# Reading an antibody interface with eIF3 subunit M

The target is the PCI domain of eukaryotic translation initiation factor 3 subunit M from Cryptococcus neoformans var. neoformans serotype D.

Target sequence: GLYQSTGNLAKALELLTLALKESVEPTVVERAVLLALAVPNKFELDDVLAVQGVKEQLGKVQGVVELFEGDEVEAIEKGKKWTAENVSLIEGAGIPGFTSETVLRKLRLIALVALCTKSETRQLEYAPIAKALAIEESEVETWVIDAVRSKLIVARISQPQSLIRIHSISS

The binder is an antibody Fv, numbered sequentially along each chain.

Starting design: VH: QVQLQQPGTDLVKPGASVKLSCKASGYTGKFMYMHWVKQRPGQGLEWIGNIIAGVDYRNQNEKFKNKATLTVDKSSSTAYMHLSSLTSEDSAVYYCAIRDRNGEYWGQGTTLTVSS VL: DIVMTQSQKFMSTSVGDRVSVTCKASQNVQKYVAWYQQKPGQSPKALIYSASNRYSGVPDRFTGSGSGTDFTLTISDVQSEDLTEYFCEQRYDPPYTFGGGTKLEIK

Here is the predicted structure of the unmutated complex.
Amino acid sequence: GLYQSTGNLAKALELLTLALKESVEPTVVERAVLLALAVPNKFELDDVLAVQGVKEQLGKVQGVVELFEGDEVEAIEKGKKWTAENVSLIEGAGIPGFTSETVLRKLRLIALVALCTKSETRQLEYAPIAKALAIEESEVETWVIDAVRSKLIVARISQPQSLIRIHSISS
Amino acid sequence: QVQLQQPGTDLVKPGASVKLSCKASGYTGKFMYMHWVKQRPGQGLEWIGNIIAGVDYRNQNEKFKNKATLTVDKSSSTAYMHLSSLTSEDSAVYYCAIRDRNGEYWGQGTTLTVSS
Amino acid sequence: DIVMTQSQKFMSTSVGDRVSVTCKASQNVQKYVAWYQQKPGQSPKALIYSASNRYSGVPDRFTGSGSGTDFTLTISDVQSEDLTEYFCEQRYDPPYTFGGGTKLEIK
């Protein structure tokens, strides 16, 4: 099955990516992209997209692929639009736990990493983070913890000062 | 080189079930993309669904959701389609087909007759 | 479901002619259209994928074109063995659907 744990989804993606090397069909490409979006700690689509013929057959997932490869400006708002327009594709994939929020989570974490990368002081206040992620300031700590647990950054939360201190950013 | 072997005919009674087979020979890939297609006289072609041997992937026409079940036995390179609750509407030729990067390989079809 | 319409069910032609079989999709299917030939009593034979790409072994006289909603299979220099039935199929959105077919007949 394609559900239960991160290992099960990642294995399914690995096998489907190998299958794409033997034959490329639009609906299989769509499934592989959606699986890649569903793997909790996978933030890049490069391995799927590098398979010969896949980029030419993205079909309905073209819009979301562009958000993960392109300019992160407005990526969260465009992601909200894309997921709202493609609810049937997301739900029809049959991937347990995979929802519009799964996609939006990754876009927000990518945005957080991008903001961390641009910080010259290695510090970020909560307010700029909340604005960049389109969330409330009360949610910032939860998102930073998710980024740390996802191994995207190493950072410490300074709650009295409403800021984070960035120690490293994963490449 | 790739050949798909299907039984030529099958005769079954209304209300019964049948399991149609499609055996691939000469196929050397690790992942076999198998499609099933129904053709009734004068009705053209209807896509039933596909299954990929070697991965957990199925995609199936909703029209056949409660009629057809697709399975594959990778060790024998044989795909199966189970049709249930048969009626005269199920009398047709059923094809299997493999699609790969440079070709499409079709079985000769099984003519299923549902008759009392 | 996406409906694929082949408006002409029968077309008369002669050996050596150029004939075009058309197929119209009920919505945009980009270039995800295939064309098939089927002779009586035989399984379909795939000719064209992705609107315009010939499968290996398909004669050069078969040419596919189109994108979006309007697709054409053109047969130049028609041969006697080409006087049979042709189907389009969209492969953009499941369920994949076929046109109703066009039979080429001798004039």
């Amino acid at each position: 099955g394609l559900y239960q744990s991160t290992g099960n989804l990642a294995k399914a993606l690995e096998l489907l990516t190998l299958a794409l090397k033997e034959s490329v069909e639009p609906t299989v490409v769509e499934r592989a992209v959606l699986l890649a979006l569903a793997v909790p700690n996978k933030f890049e689509l490069d391995d799927v997209l590098a398979v010969q013929g896949v980029k030419e057959q993205l079909g309905k997932v073209q819009g979301v692929v562009e958000l993960f490869e392109g300019d992160e400006v407005e990526a969260i708002e465009k992601g909200k639009k894309w997921t709202a327009e493609n609810v049937s594709l997301i739900e029809g994939a049959g991937i347990p736990g995979f929802t519009s929020e799964t996609v939006l989570r990754k876009l927000r974490l990518i945005a957080l990493v991008a903001l961390c990368t641009k910080s010259e002081t290695r510090q970020l206040e909560y307010a700029p983070i909340a604005k960049a992620l389109a969330i409330e300031e009360s949610e910032v700590e939860t998102w930073v913890i998710d980024a740390v647990r996802s191994k995207l950054i190493v950072a410490r939360i300074s709650q009295p000062q409403s800021l984070i201190r960035i120690h490293s950013i994963s490449s | 080189q790739v050949q798909l072997q299907q039984p030529g005919t099958d005769l079954v009674k209304p209300g019964a079930s049948v399991k149609l087979s499609c055996k691939a020979s000469g196929y050397t890939g690790k992942f076999m993309y198998m499609h099933w297609v129904k053709q009734r006289p004068g009705q053209g072609l209807e896509w039933i669904g596909n299954i990929i041997a070697g991965v957990d992937y199925r995609n199936q026409n909703e029209k056949f959701k409660n009629k057809a079940t697709l399975t594959v036995d990778k060790s024998s390179s044989t795909a199966y389609m189970h049709l249930s609750s048969l009626t005269s509407e199920d009398s047709a030729v059923y094809y299997c087909a493999i699609r790969d990067r440079n070709g499409e390989y079709w079985g000769q079809g099984t003519t299923l007759t549902v008759s009392s | 479901d996406i409906v694929m319409t082949q408006s002409q069910k029968f077309m008369s032609t002669s050996v050596g002619d150029r004939v075009s079989v058309t197929c119209k999709a009920s919505q945009n299917v980009q270039k995800y259209v295939a064309w098939y030939q089927q002779k009586p009593g035989q399984s379909p034979k795939a000719l064209i994928y992705s609107a315009s790409n010939r499968y290996s072994g398909v004669p050069d006289r078969f040419t596919g074109s189109g994108s979006g909603t309007d697709f054409t299979l053109t047969i130049s220099d028609v041969q006697s063995e080409d006087l049979t039935e042709y189907f389009c199929e969209q492969r953009y959105d499941p369920p994949y659907t076929f046109g109703g077919g066009t039979k080429l007949e001798i004039k």

The site spans two helical stretches of the target and their adjoining loops, roughly Leu15 to Arg31 and Val51 to Lys60. Below, binder residues carry a heavy-chain or light-chain label; unlabelled residues are the target's. All structures and binding outcomes are computed, and none has been tested experimentally.

## Step 1

Heavy-chain Val55, in CDR-H2, rests against Leu15 and Leu16. How will V55A affect complex formation?

Result: It is predicted to be about the same, so the swap is dropped. Alanine keeps only Leu15, suggesting that the Leu16 contact contributes little.

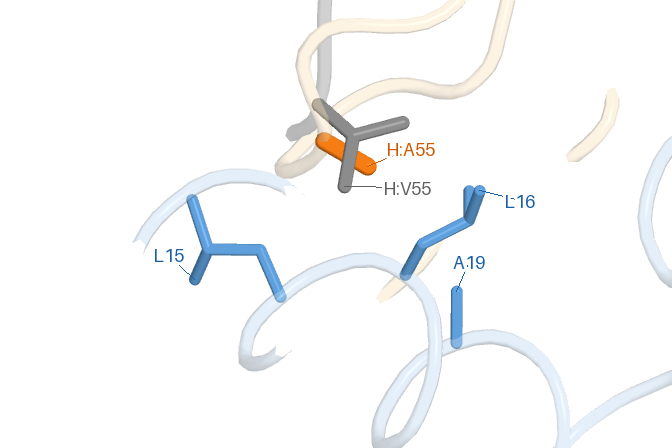
Heavy-chain V55A beside Leu15, Leu16 and Ala19, with the old side chain gray, the new one orange and target residues blue. The close-ups each come from a single predicted structure, whose polar contacts are dashed; the description keeps to bonds found in a majority of the models.

## Step 2

Heavy-chain Asn50 grazes Glu25, heavy-chain Ile52 meets Val28, and light-chain Tyr92 lies against Gly59 and Lys60. Would heavy-chain N50Y and I52L with light-chain Y92P make the binder better?

Result: Probably not; it looks far worse and is discarded. No reliable binding arrangement emerges. Tyrosine may crowd the interface, or proline may distort CDR-L3, but the effects cannot be separated.

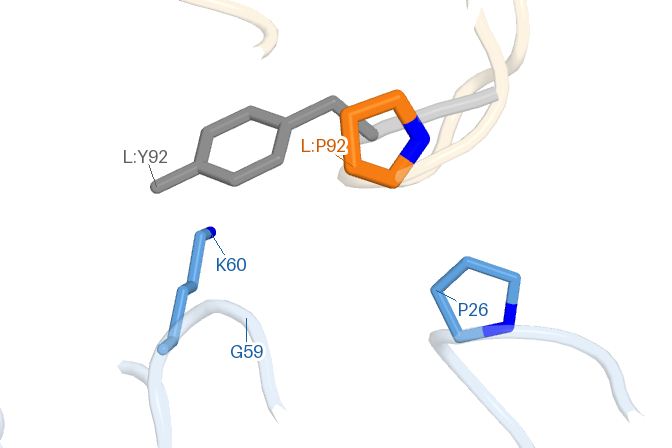
Light-chain Y92P, overlaid on the earlier design's pose, near Pro26, Gly59 and Lys60.

## Step 3

In CDR-H1, heavy-chain Phe31 contacts Leu18, Ala19 and Glu22. Heavy-chain Tyr33 covers Ala19, Ser23, Glu25 and Val28, hydrogen-bonding to the Ala19 and Ser23 backbone. Do F31Y and Y33F increase binding, decrease it or leave it unchanged?

Result: Predicted binding increases, making this the best design so far. Both rings keep their packing, heavy-chain Phe33 lacks the hydroxyl's bonds, and light-chain Ser50 gains a hydrogen bond to Gln57. Ring packing seems to matter more than that hydroxyl, though neither swap can take sole credit.

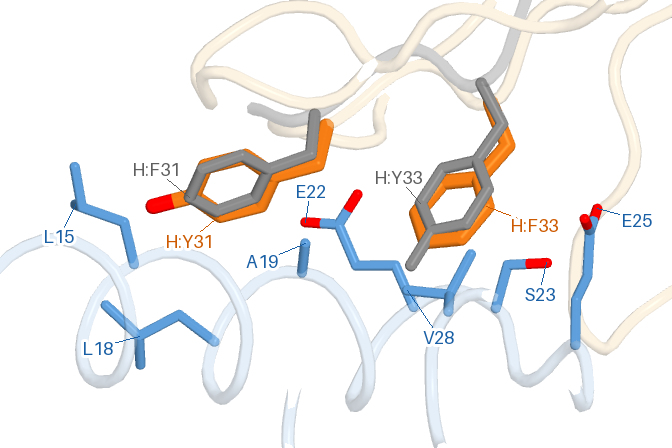
Heavy-chain F31Y and Y33F with Leu18, Ala19, Glu22, Ser23, Glu25 and Val28.

## Step 4

Heavy-chain Gly29 skims Glu22, heavy-chain Tyr31 contacts Leu18, Ala19 and Glu22, and light-chain Tyr92 meets Gly59 and Lys60. Would you expect heavy-chain G29R and Y31H with light-chain Y92N to loosen the hold?

Result: Yes, the modelled hold loosens greatly, and the swaps are dropped. The complex cannot be placed with confidence. Trading large rings for smaller polar groups may cost packing, and losing glycine may strain CDR-H1.

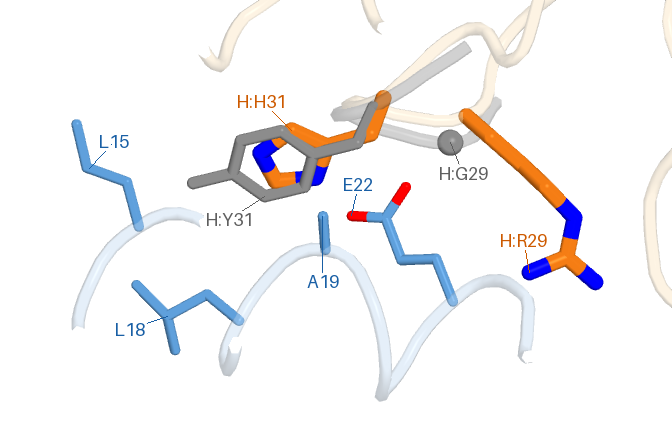
Heavy-chain G29R and Y31H near Leu15, Leu18, Ala19 and Glu22.

## Step 5

In CDR-H3, heavy-chain Asp100 brushes Glu22 and Ser23, while heavy-chain Arg101 hydrogen-bonds to the backbone of Leu20, Lys21, Glu22 and Gln52. Light-chain Asp93 forms a salt bridge with Lys60. What do heavy-chain D100G and R101S with light-chain D93Y do to complex formation?

Result: It is predicted to be strongly disfavoured, so none is kept. Serine bonds only to the Glu22 backbone. The new tyrosine touches Lys60 and bonds to Glu30, but the salt bridge is gone, and light-chain Tyr32 leaves Pro26 and Gly59. These losses may add up, and glycine may make the loop too flexible.

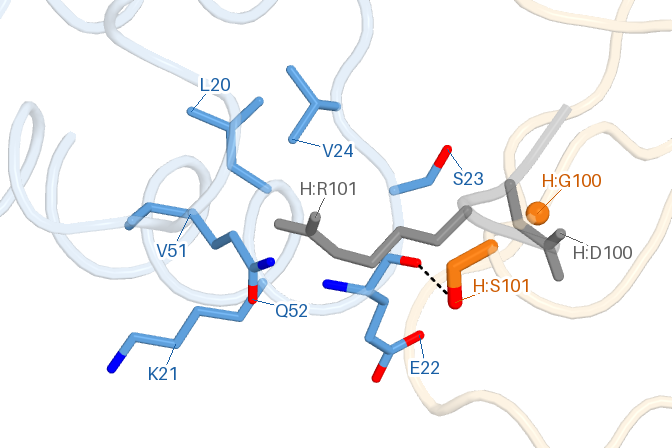
Heavy-chain D100G and R101S beside Leu20 through Val24, Val51 and Gln52.

## Step 6

Heavy-chain Tyr31 and Phe33 sit on the surface around Ala19, and light-chain Tyr96 packs against and hydrogen-bonds to Thr27. Would heavy-chain Y31F and F33Y with light-chain Y96H improve the binder?

Result: Probably not; it looks unchanged and is set aside. Heavy-chain Tyr33 regains its bonds to the target backbone, while histidine hardly reaches Thr27. The contacts do not explain why reversing step 3 costs nothing evident here.

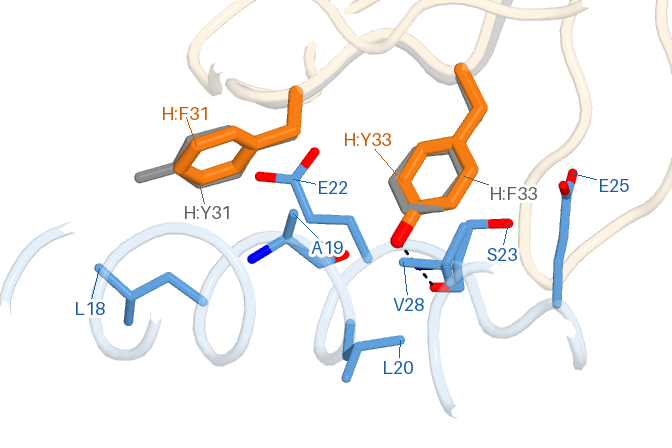
Heavy-chain Y31F and F33Y with Leu18, Ala19, Glu22, Ser23, Glu25 and Val28.

## Step 7

Heavy-chain Asp56 only grazes Leu2, as light-chain Arg91 does Pro26. With heavy-chain D56Y and light-chain R91H, does binding rise, fall or hold steady?

Result: Predicted binding falls, and both are dropped. The new tyrosine packs against Leu2 and heavy-chain Tyr57 gains contact with Thr27, but light-chain Tyr32 again leaves Pro26 and Gly59. The added contacts may not repay that loss.

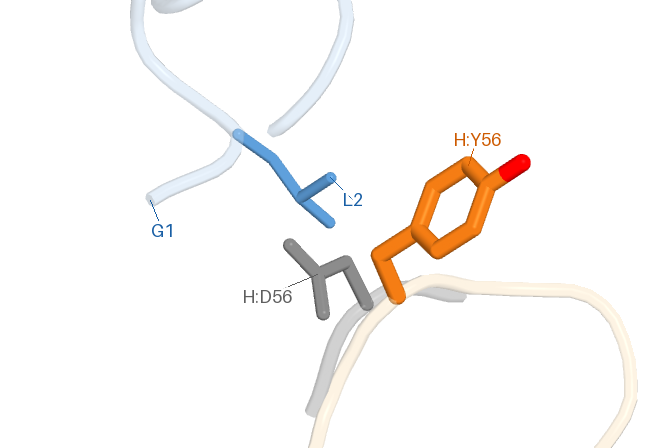
Heavy-chain D56Y near Gly1 and Leu2.

## Step 8

Heavy-chain Phe33 covers Ala19, Ser23, Glu25 and Val28, and light-chain Tyr96 engages Thr27. Would heavy-chain F33Y with light-chain Y96T weaken the grip?

Result: No, the computed grip is about the same; neither swap is kept. Tyrosine restores the bonds to Ala19 and Ser23, while threonine makes no lasting contact. Either both changes matter little or they offset each other.

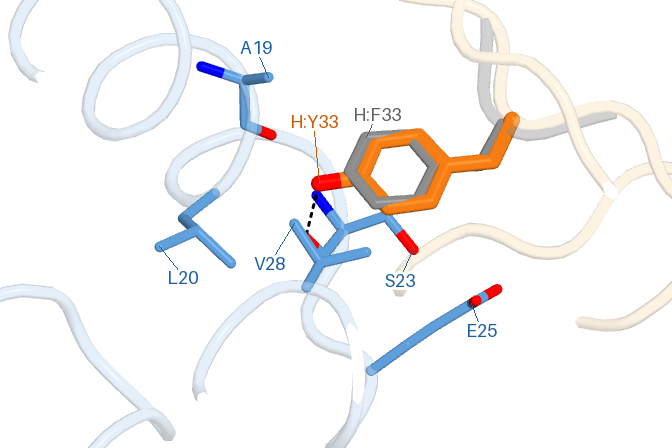
Heavy-chain F33Y with Ala19, Leu20, Ser23, Glu25 and Val28.

## Step 9

Heavy-chain Met34 has no consistent target contact, heavy-chain Val55 meets Leu15 and Leu16, and heavy-chain Asp100 brushes Glu22 and Ser23. How will M34I, V55A and D100A affect complex formation?

Result: It is predicted to be favoured, giving a new best design so far. Heavy-chain Ile34 stays off the target, heavy-chain Ala55 keeps Leu15, and heavy-chain Tyr27 gains a hydrogen bond to Glu22. V55A alone was neutral, so the gain may come from removing a negative charge near Glu22 or from isoleucine adjusting CDR-H1.

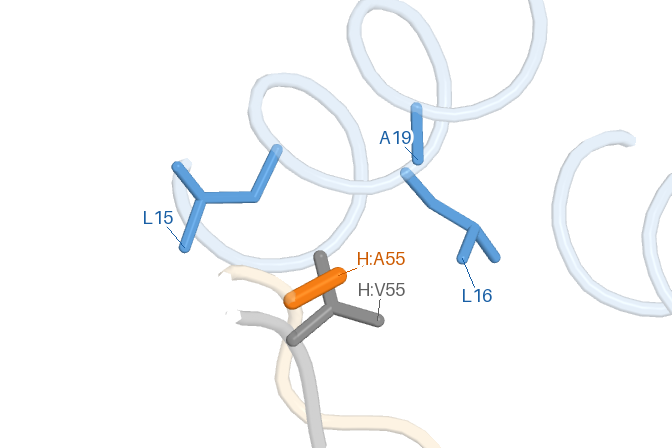
Heavy-chain V55A beside Leu15, Leu16 and Ala19.

## Step 10

In CDR-H2, heavy-chain Asn50 skims Glu25, heavy-chain Ile52 meets Val28, and heavy-chain Tyr57 lies against Leu16, Val28 and Arg31. Would N50D, I52G and Y57E make a better binder?

Result: Probably not; it looks much worse and is discarded. The model finds no dependable placement. Plausibly, the swaps strip the hydrophobic cover from Val28 while bringing a like charge near Glu25.

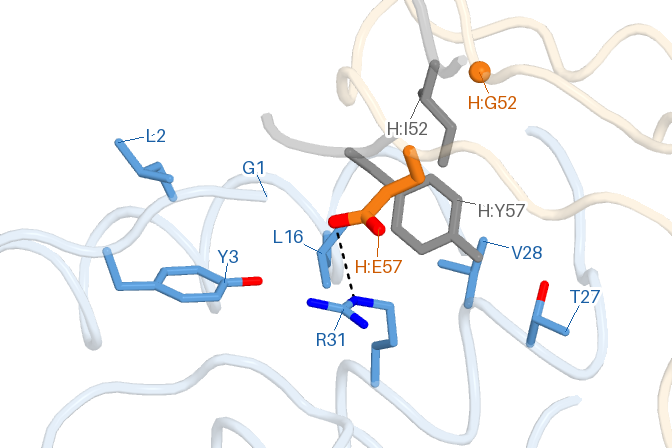
Heavy-chain I52G and Y57E near Leu16, Thr27, Val28 and Arg31.

## Step 11

Heavy-chain Tyr27 hydrogen-bonds to Glu22. Does Y27R increase binding, decrease it or leave it unchanged?

Result: Predicted binding is essentially unchanged, and tyrosine stays. Despite its opposite charge, arginine never settles against Glu22. The lost hydrogen bond appears dispensable, so it probably does not explain step 9.

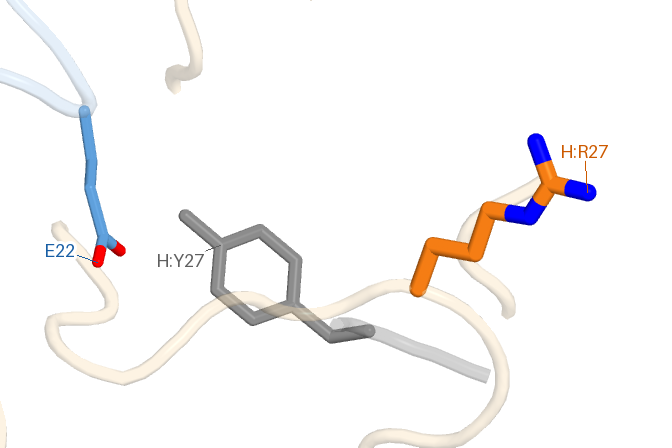
Heavy-chain Y27R near Glu22.

## Step 12

Heavy-chain Tyr27 bonds to Glu22, heavy-chain Arg101 to the backbone of Leu20 through Glu22 and Gln52, and light-chain Tyr96 to Thr27. Would you expect heavy-chain Y27R and R101L with light-chain Y96H to loosen the hold?

Result: No, the modelled hold is about the same, and the swaps are not kept. The new arginine and histidine make little or no contact. Leucine retains the backbone bond with Glu22 and packs against Glu22 and Ser23, while heavy-chain Ala55 reaches Leu16. Packing may substitute for arginine's bonds, so their loss alone may not explain step 5.

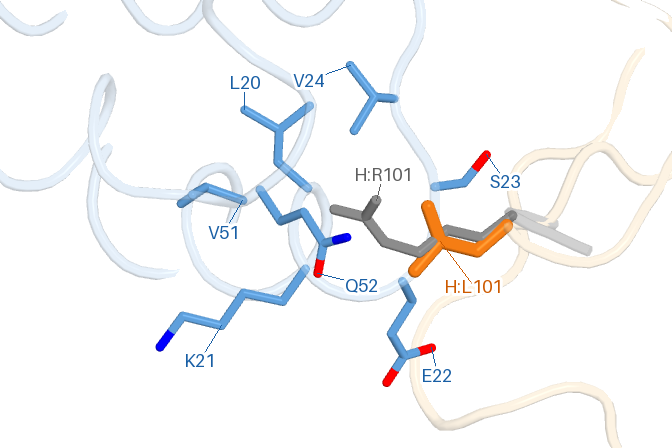
Heavy-chain R101L beside Leu20 through Val24, Val51 and Gln52.

## Step 13

Heavy-chain His35, in CDR-H1, hydrogen-bonds to Glu25. What does H35N do to complex formation?

Result: It is predicted to be strongly disfavoured, so histidine stays. The shorter asparagine scarcely reaches Glu25. Heavy-chain Asn50 now bonds to Glu25 and Thr27, but light-chain Lys31 loses Glu56 and light-chain Tyr32 loses Pro26. Histidine's reach probably helps position both chains.

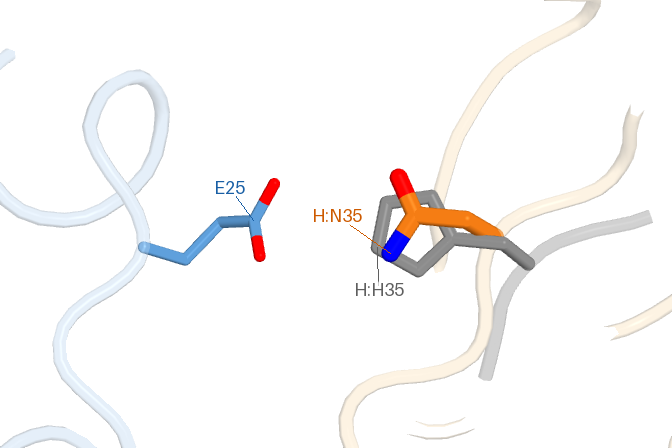
Heavy-chain H35N near Glu25.

## Step 14

Light-chain Pro94, in CDR-L3, rests against Thr27. Would P94L make the binder better?

Result: Probably, yes; it is predicted to improve and is kept. Leucine still meets Thr27, while light-chain Gln30 gains contact with Gly59 and light-chain Tyr96 a hydrogen bond to Glu25. Releasing proline's backbone constraint may let the light chain settle closer.

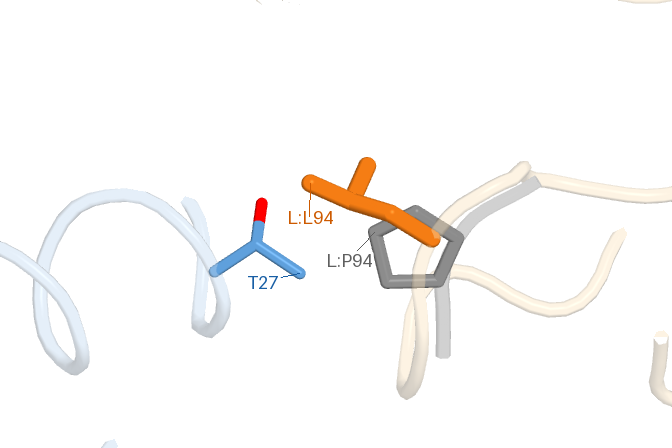
Light-chain P94L against Thr27.

## What this target wants

The best design overall carries heavy-chain F31Y, Y33F, M34I, V55A and D100A with light-chain P94L. It is predicted to bind far better than the start, with a confidently modelled interface.

Final design: VH: QVQLQQPGTDLVKPGASVKLSCKASGYTGKYMFIHWVKQRPGQGLEWIGNIIAGADYRNQNEKFKNKATLTVDKSSSTAYMHLSSLTSEDSAVYYCAIRARNGEYWGQGTTLTVSS VL: DIVMTQSQKFMSTSVGDRVSVTCKASQNVQKYVAWYQQKPGQSPKALIYSASNRYSGVPDRFTGSGSGTDFTLTISDVQSEDLTEYFCEQRYDLPYTFGGGTKLEIK

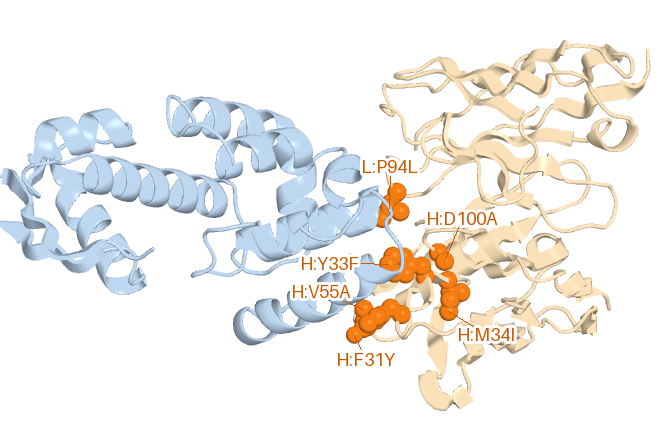
The final complex, with the target pale blue, the binder pale orange and side chains that differ from the start as orange spheres.

The predictions favour large aromatic rings at heavy-chain positions 31 and 33 over the surface around Ala19, and histidine at heavy-chain 35 to reach Glu25. They also favour leucine over proline at light-chain 94 against Thr27. Evidence from combined swaps supports keeping heavy-chain Ile52 and Tyr57 on Val28, light-chain Tyr92 and Asp93 at Lys60, and light-chain Tyr32 seated on Pro26. Alanine at heavy-chain 100 and a sizeable side chain at heavy-chain 101 appear suitable, while heavy-chain 27 and 55 and light-chain 96 tolerate the changes tried.

The predictions argue against shortening heavy-chain His35 and, less certainly, against uncovering Val28, placing acids near Glu22 or Glu25, or gaining peripheral contacts at the expense of the light chain's fit.